# Fitting a minibinder to RNA polymerase subunit sigma-24

The target was RNA polymerase subunit sigma-24 from an unclassified Nitrospirota bacterium, possibly just one domain of it.

Target sequence: MAPEERDLVRAARSGDDDAFGRLVEKTQSRLVRLIRGIVRDDDEAMDLVQETYIKAHRSLDTFREGSAFGTWLHRIGVNAAIDHLRKRSAFSPASLEDAGSWEGGGEDPAGTSGRPTPDRLLEGEEAGKAIRRALESMPPEHKATILLRELEGLSYDEIAEITGAAVGTVMSRLFYVRRKLRDALREHR

Starting binder, 63 residues: NKEELNKEIFKLIDKFVALYYELRFSEDKDEKEELKKKLEEVEKKLYKALEERDEIDKKEAKK

In silico complex, binder last:
Amino acid sequence: MAPEERDLVRAARSGDDDAFGRLVEKTQSRLVRLIRGIVRDDDEAMDLVQETYIKAHRSLDTFREGSAFGTWLHRIGVNAAIDHLRKRSAFSPASLEDAGSWEGGGEDPAGTSGRPTPDRLLEGEEAGKAIRRALESMPPEHKATILLRELEGLSYDEIAEITGAAVGTVMSRLFYVRRKLRDALREHR
Amino acid sequence: NKEELNKEIFKLIDKFVALYYELRFSEDKDEKEELKKKLEEVEKKLYKALEERDEIDKKEAKK
């Protein structure tokens, strides 16, 4: 942890709210991007970011200066986001069965053929849509893992610490995600 | 060879994911346009690599 950051943490622990505000300023942009990548809804993401800072502030005495503040903060935020998505999924297992496959809106527009017309041509952001759909179908831990790796550039050890997983699990999750994305893009073309 | 092609495909997928999220979170119109061009270039390379892999898979399936 950088010396300047360590000084801010120690001041914030002693009740210096301006020091905590400085920690928020230094970390907010990255935390927001991370949480928005994990959850779809921007309003839910901003609520989770706020929840994350509230939890971090309350738990600051438990932060160990051996690790970076940003890494510790991201652990809190990732866990909150995963818990949020799990609660939403558990709340609607019957809804998932009733929704079965959302086929009417995505594949068969009203009043037209029931068959998609996939040309080999891509228009605009079609590959991006395939990637987004594949990522959204994955368990939250897998989505968080690829985002931490590719968006934040974190090492496997850092990702393991944030997600509470063994390094081997991080590697397996990355391989799984990359394979699923490859397969999704093969089918889309 | 097939192993090297798989490594290239995964590198391109990683680059695509990174660019896709950079584009999603960008608020600058000129930056978005630059990112779209980069994404299209990576996409072309990715589909070319996927086509090469499909040809190898087809040849192996005939055995």

Every structure and outcome here reflects a computer model's view of the interface, not an experiment.

The binder presented two helices. Along the first, F10 and I13 lay against the target's F175–R182 stretch, F16 and Y21 met target I131, L135 and L147, and F25 reached target R33 and R36. The second laid L46, Y47 and L50 against target L185 and paired D54 and D57 with target R186.

Each variant was built on, and compared with, the best design up to that point, called the baseline.

## 1. Y20L+F25L

Binder Y20 rested against target R132, and F25 against R33, R36 and L151. After both became leucine, the binder was predicted to hold the target more tightly. L20 met target W102, G128 and I131, L25 kept only R36, and binder A18, Y21 and R24 gained contacts. Smaller hydrophobic side chains may have let the helix settle closer, though neither can be credited alone. This became the baseline.

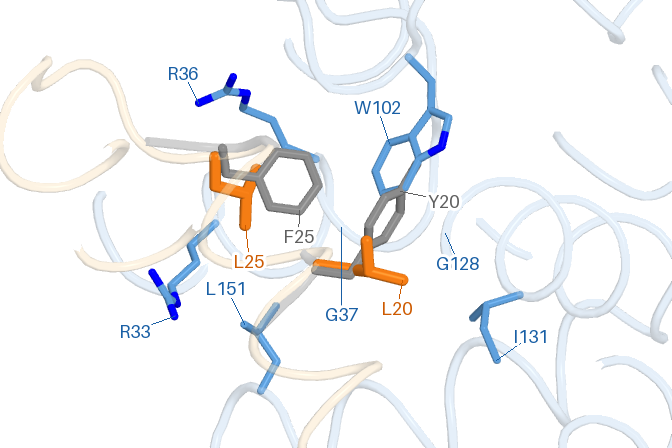
Y20L+F25L near target R36, W102 and I131, with old side chains overlaid in gray, new ones in orange and target residues in blue. The close-ups each come from a single predicted structure, whose polar contacts are dashed; the text goes by what most predictions agree on, which may be fewer bonds.

## 2. R24E

Binder R24 hydrogen-bonded to the target backbone at R36, V39 and R40 and touched W102. With glutamate there, the predicted grip was far looser, and no reliable pose emerged. Glutamate cannot donate those hydrogen bonds, which may have mattered in this sequence.

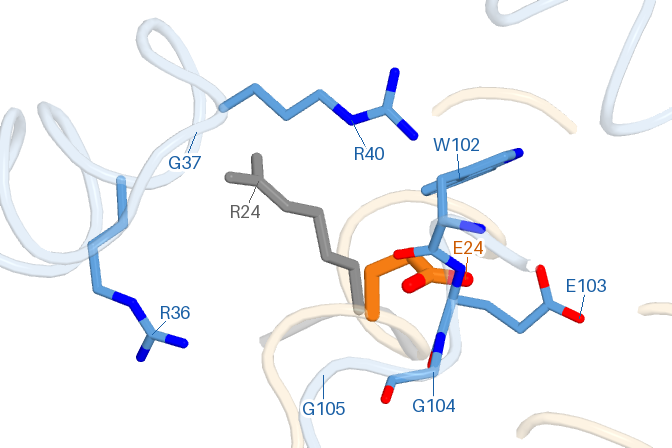
R24E overlaid on the baseline pose near target R36, R40 and W102.

## 3. F16Y

Binder F16 lay against target A127, G128 and I131. With F16Y applied, modelled binding was sharply reduced. The placement was too uncertain to show why one added hydroxyl mattered here.

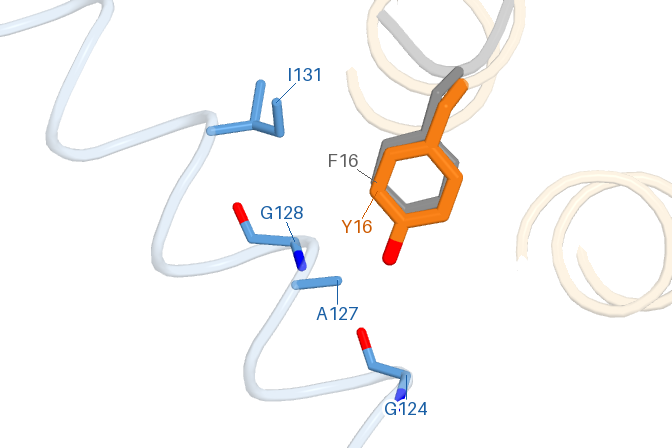
F16Y overlaid on the baseline pose near target A127, G128 and I131.

## 4. I9Y+L20K

Binder I9 touched target R182, while L20 met W102, G128 and I131. Carrying tyrosine and lysine instead, the binder was expected to lose much of its affinity, and its position was unresolved. Either extra bulk at 9 or a charge in the nonpolar contact at 20 could have been responsible.

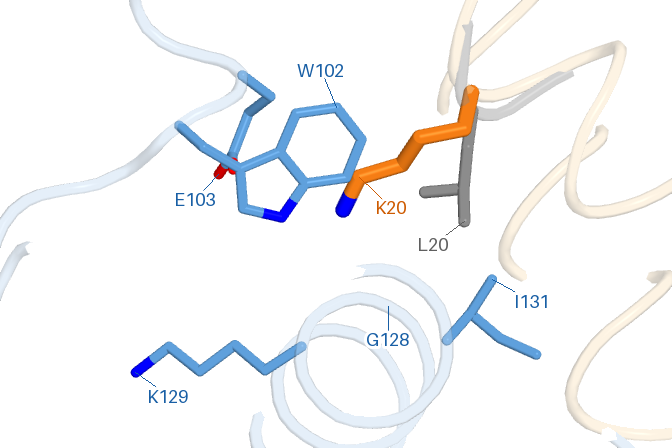
L20K overlaid on the baseline pose near target W102, G128 and I131.

## 5. K36R

Binder K36, on the second helix, had no lasting contact with the target. The K36R variant's computed interaction lost considerable strength, with no dependable pose. The contacts did not explain this.

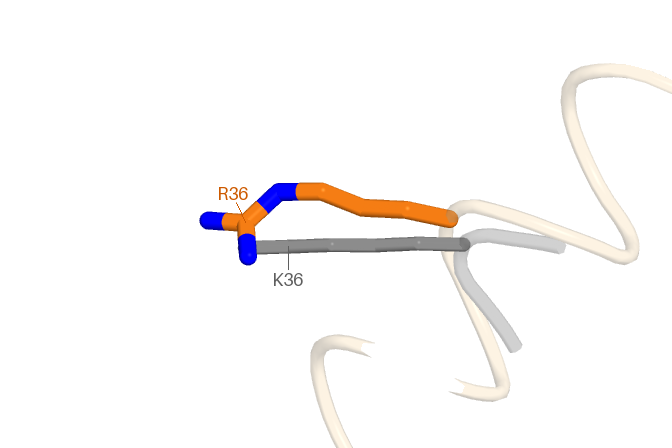
Binder K36R, with no target residue near enough to draw.

## 6. E22R

Binder E22 formed a salt bridge with target R33 and touched L151. After E22R, the binder was predicted to hold on about as tightly as the baseline. The arginine faced R33's like charge but hydrogen-bonded to the L151 backbone, perhaps offsetting the lost bridge. E22 stayed.

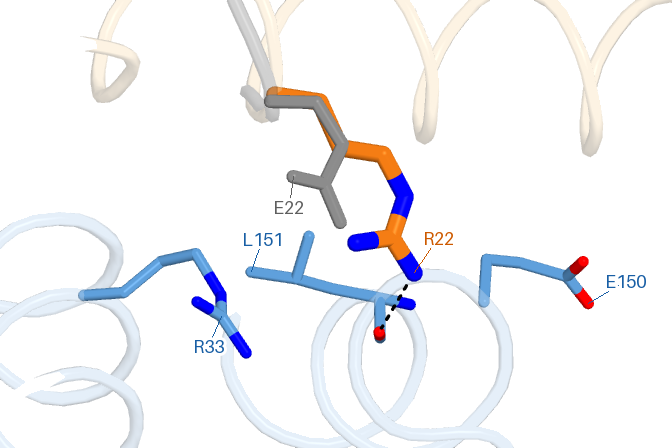
E22R beside target R33, E150 and L151.

## 7. Y21V+K29P

Binder Y21 spanned target G37, L135, L147 and L151, whereas K29 made no consistent contact. This variant's modelled grip was far looser, and it could not be placed with confidence. Valine may have been too short for the hydrophobic patch, or proline may have disturbed the second helix.

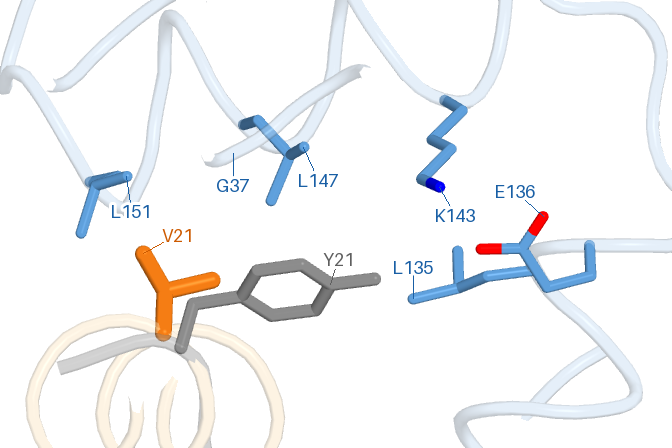
Y21V overlaid on the baseline pose near target L135, L147 and L151.

## 8. R24E+K36R

Binder R24 still bonded to the target backbone, and K36 still lacked a regular partner. With both replacements applied, predicted binding was enhanced. E24 formed salt bridges with target R40 and R132, plausibly suiting this basic surface, while the binder's new R36 found no steady contact. Each replacement had fared very poorly alone, and the contacts did not explain why they worked together. The pair entered the baseline.

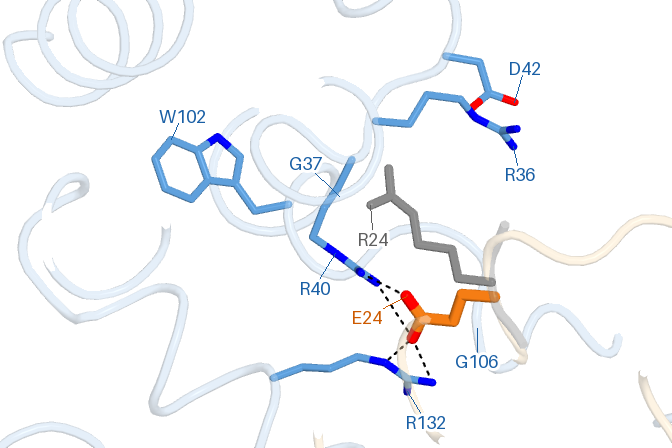
R24E among target R36, R40 and R132.

## 9. F16Y+E43A

Binder F16 met target A127, G128 and I131, and E43 touched A127 near the like-charged E123. With tyrosine and alanine in their places, expected affinity fell steeply. Y16 added hydrogen bonds to the target backbone at G124 and G128, but A43 only grazed the surface, and binder F10 and Y21 lost contact with target R182 and G37, respectively. Lost packing may have outweighed the new bonds, though neither replacement was tested alone on this baseline.

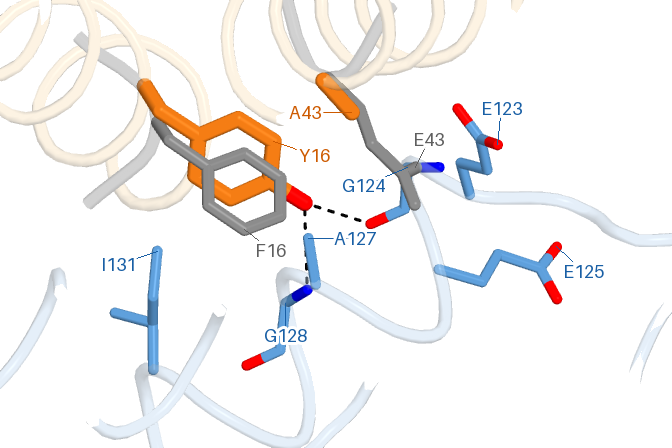
F16Y+E43A near target E123, G124, A127 and G128.

## 10. F10W+E22R

Binder F10 nestled among target F175, R178, R179 and R182, and E22 paired with R33. The variant's computed interaction was much weaker than the baseline's, and no trustworthy pose resulted. Since E22R had been neutral on an earlier baseline, crowding by tryptophan was the likelier, but unproven, cause.

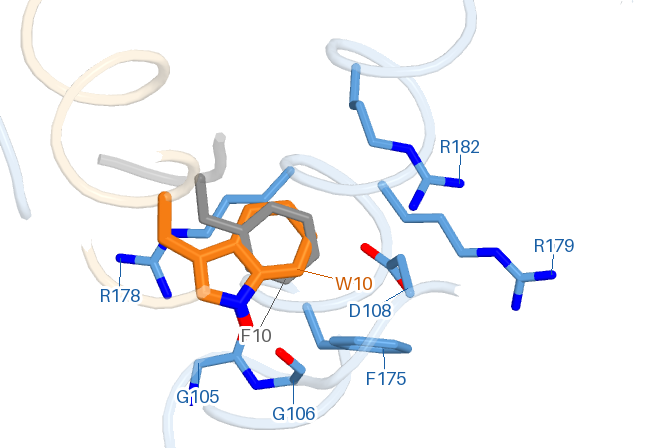
F10W beside target F175, R178, R179 and R182.

## 11. R53E

Binder R53 only brushed target R186. After R53E, the binder was predicted to hold on more tightly. E53 formed salt bridges with target R182 and R186, and binder N6 gained a hydrogen bond to R182. Reversing the charge probably turned repulsion from this arginine cluster into attraction. The replacement was carried forward.

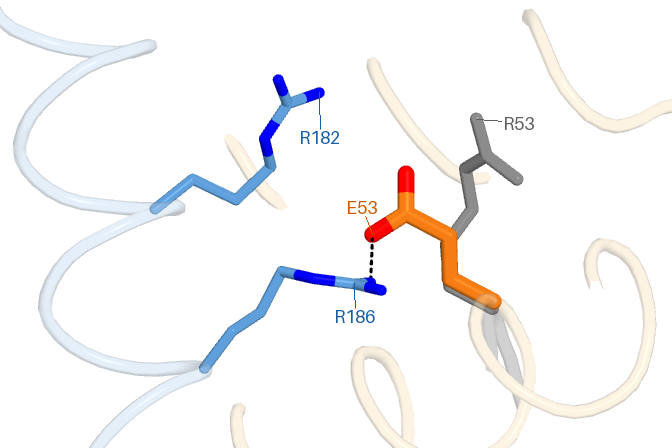
R53E beside target R182 and R186.

## 12. Y21M

Binder Y21 now touched target G37, R132, L135 and L147 and hydrogen-bonded to R132. The Y21M variant's modelled grip was neither tighter nor looser. Methionine retained only L147, suggesting that a long hydrophobic side chain sufficed without the hydrogen bond. The baseline kept tyrosine.

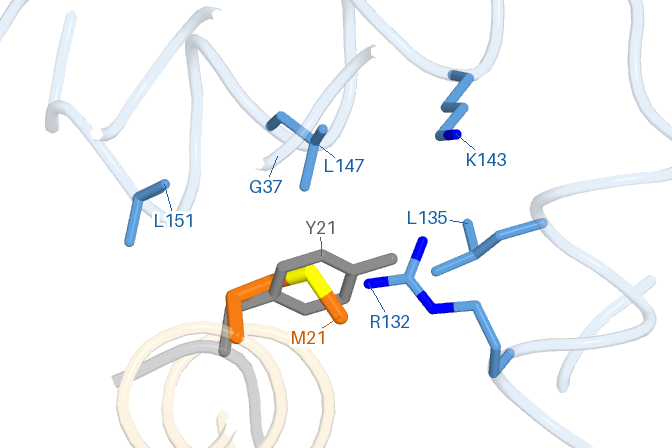
Y21M near target R132, L135 and L147.

## 13. F16Y+Y21M

Binder F16 and Y21 flanked the target's A127–L135 stretch, with Y21 also reaching L147. With both replaced, predicted binding was maintained. Y16 preserved the ring's contacts and hydrogen-bonded to the target's G128 backbone, while M21 touched R132 and L147. Tolerance of Y16 apparently depended on the surrounding sequence. Neither replacement was adopted.

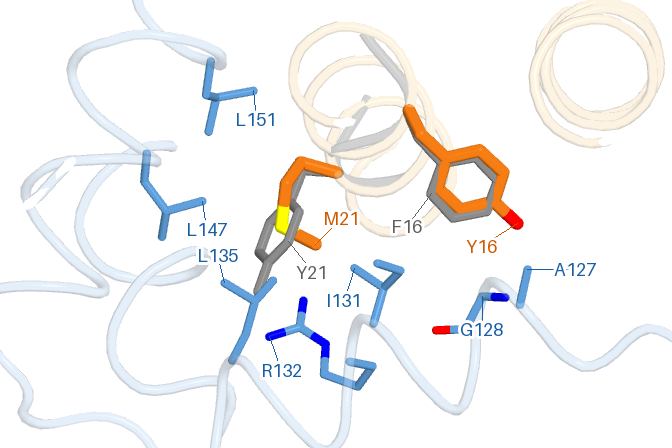
F16Y+Y21M near target G128, I131, R132 and L147.

## 14. F16Y+D57E

Binder F16 still covered target A127, G128 and I131, and D57 paired with R186. With tyrosine and glutamate substituted, expected affinity held steady. Y16 again bonded to target G128, and E57 kept the salt bridge, so either acid seemed able to reach. The baseline was unchanged.

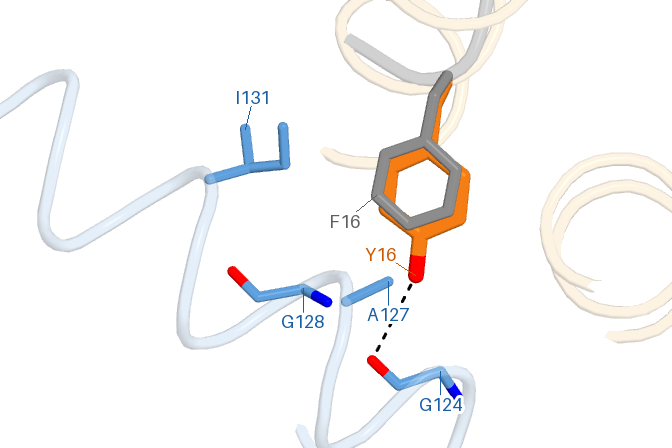
F16Y near target A127, G128 and I131.

## 15. L50D

Binder L50 leaned on target R182 and R186. The L50D variant's computed interaction lost strength. Aspartate formed salt bridges with target R182, R186 and R189, but binder L46 lost target L185, and A18 and L25 also shed contacts. Even among arginines, hydrophobic packing appeared to be worth more here than another charge. Leucine stayed.

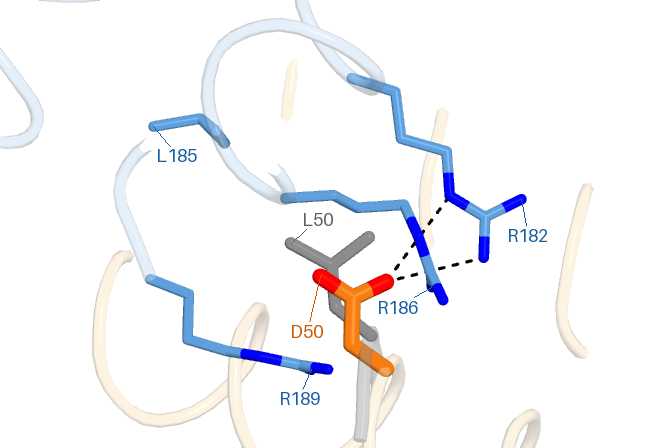
L50D among target R182, L185, R186 and R189.

## 16. I13L+D14K

Binder I13 touched target L181 and R182, and D14 paired with R178 despite lying near the acidic E150. After both replacements, the binder was predicted to hold on far more loosely. L13 kept only L181, K14 touched E150 without a salt bridge, and binder F10 lost target F175 and R179. Losing the R178 pairing, reshaping position 13, or both may have unseated this part of the helix.

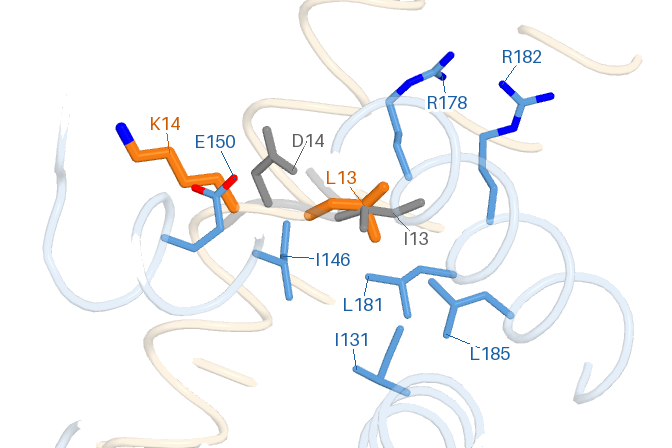
I13L+D14K near target E150, R178, L181 and R182.

## What the target wants

The best design was variant 11, carrying Y20L+R24E+F25L+K36R+R53E. It had a confidently modelled interface and was predicted to bind far better than the start.

Final binder: NKEELNKEIFKLIDKFVALLYELELSEDKDEKEELRKKLEEVEKKLYKALEEEDEIDKKEAKK

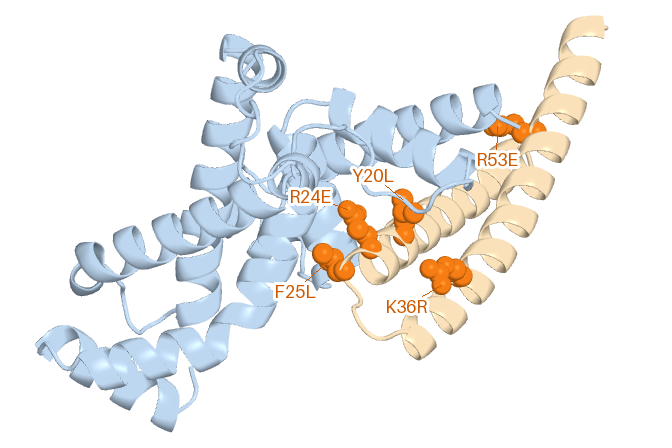
The final complex, with the target pale blue, the binder pale orange and replaced side chains as orange spheres.

The predictions favored a hydrophobic face on the first helix: binder F10 and I13 against target F175 and L181, F16 against I131, and tyrosine or methionine at 21 against L147. Leucines at 20 and 25 helped as a pair. On the second helix, L46 and Y47 covered target L185, and position 50 preferred leucine to aspartate.

Around this core, the predictions favored acids facing target arginines: binder D14 with R178, E53 with R182 and R186, and D54 and D57 with R186. E53 was the clearest single gain. E24, facing target R132, helped only alongside K36R, and the acid at 22 appeared dispensable.

The predictions argued against charge at hydrophobic positions 20 and 50, and against bulkier residues at 9 and 10, valine at 21 or lysine at 14, although only L50D among these was tested alone. Tyrosine at 16 never brought a gain. Because some replacements fared differently in different company, each is best judged in the sequence that will carry it.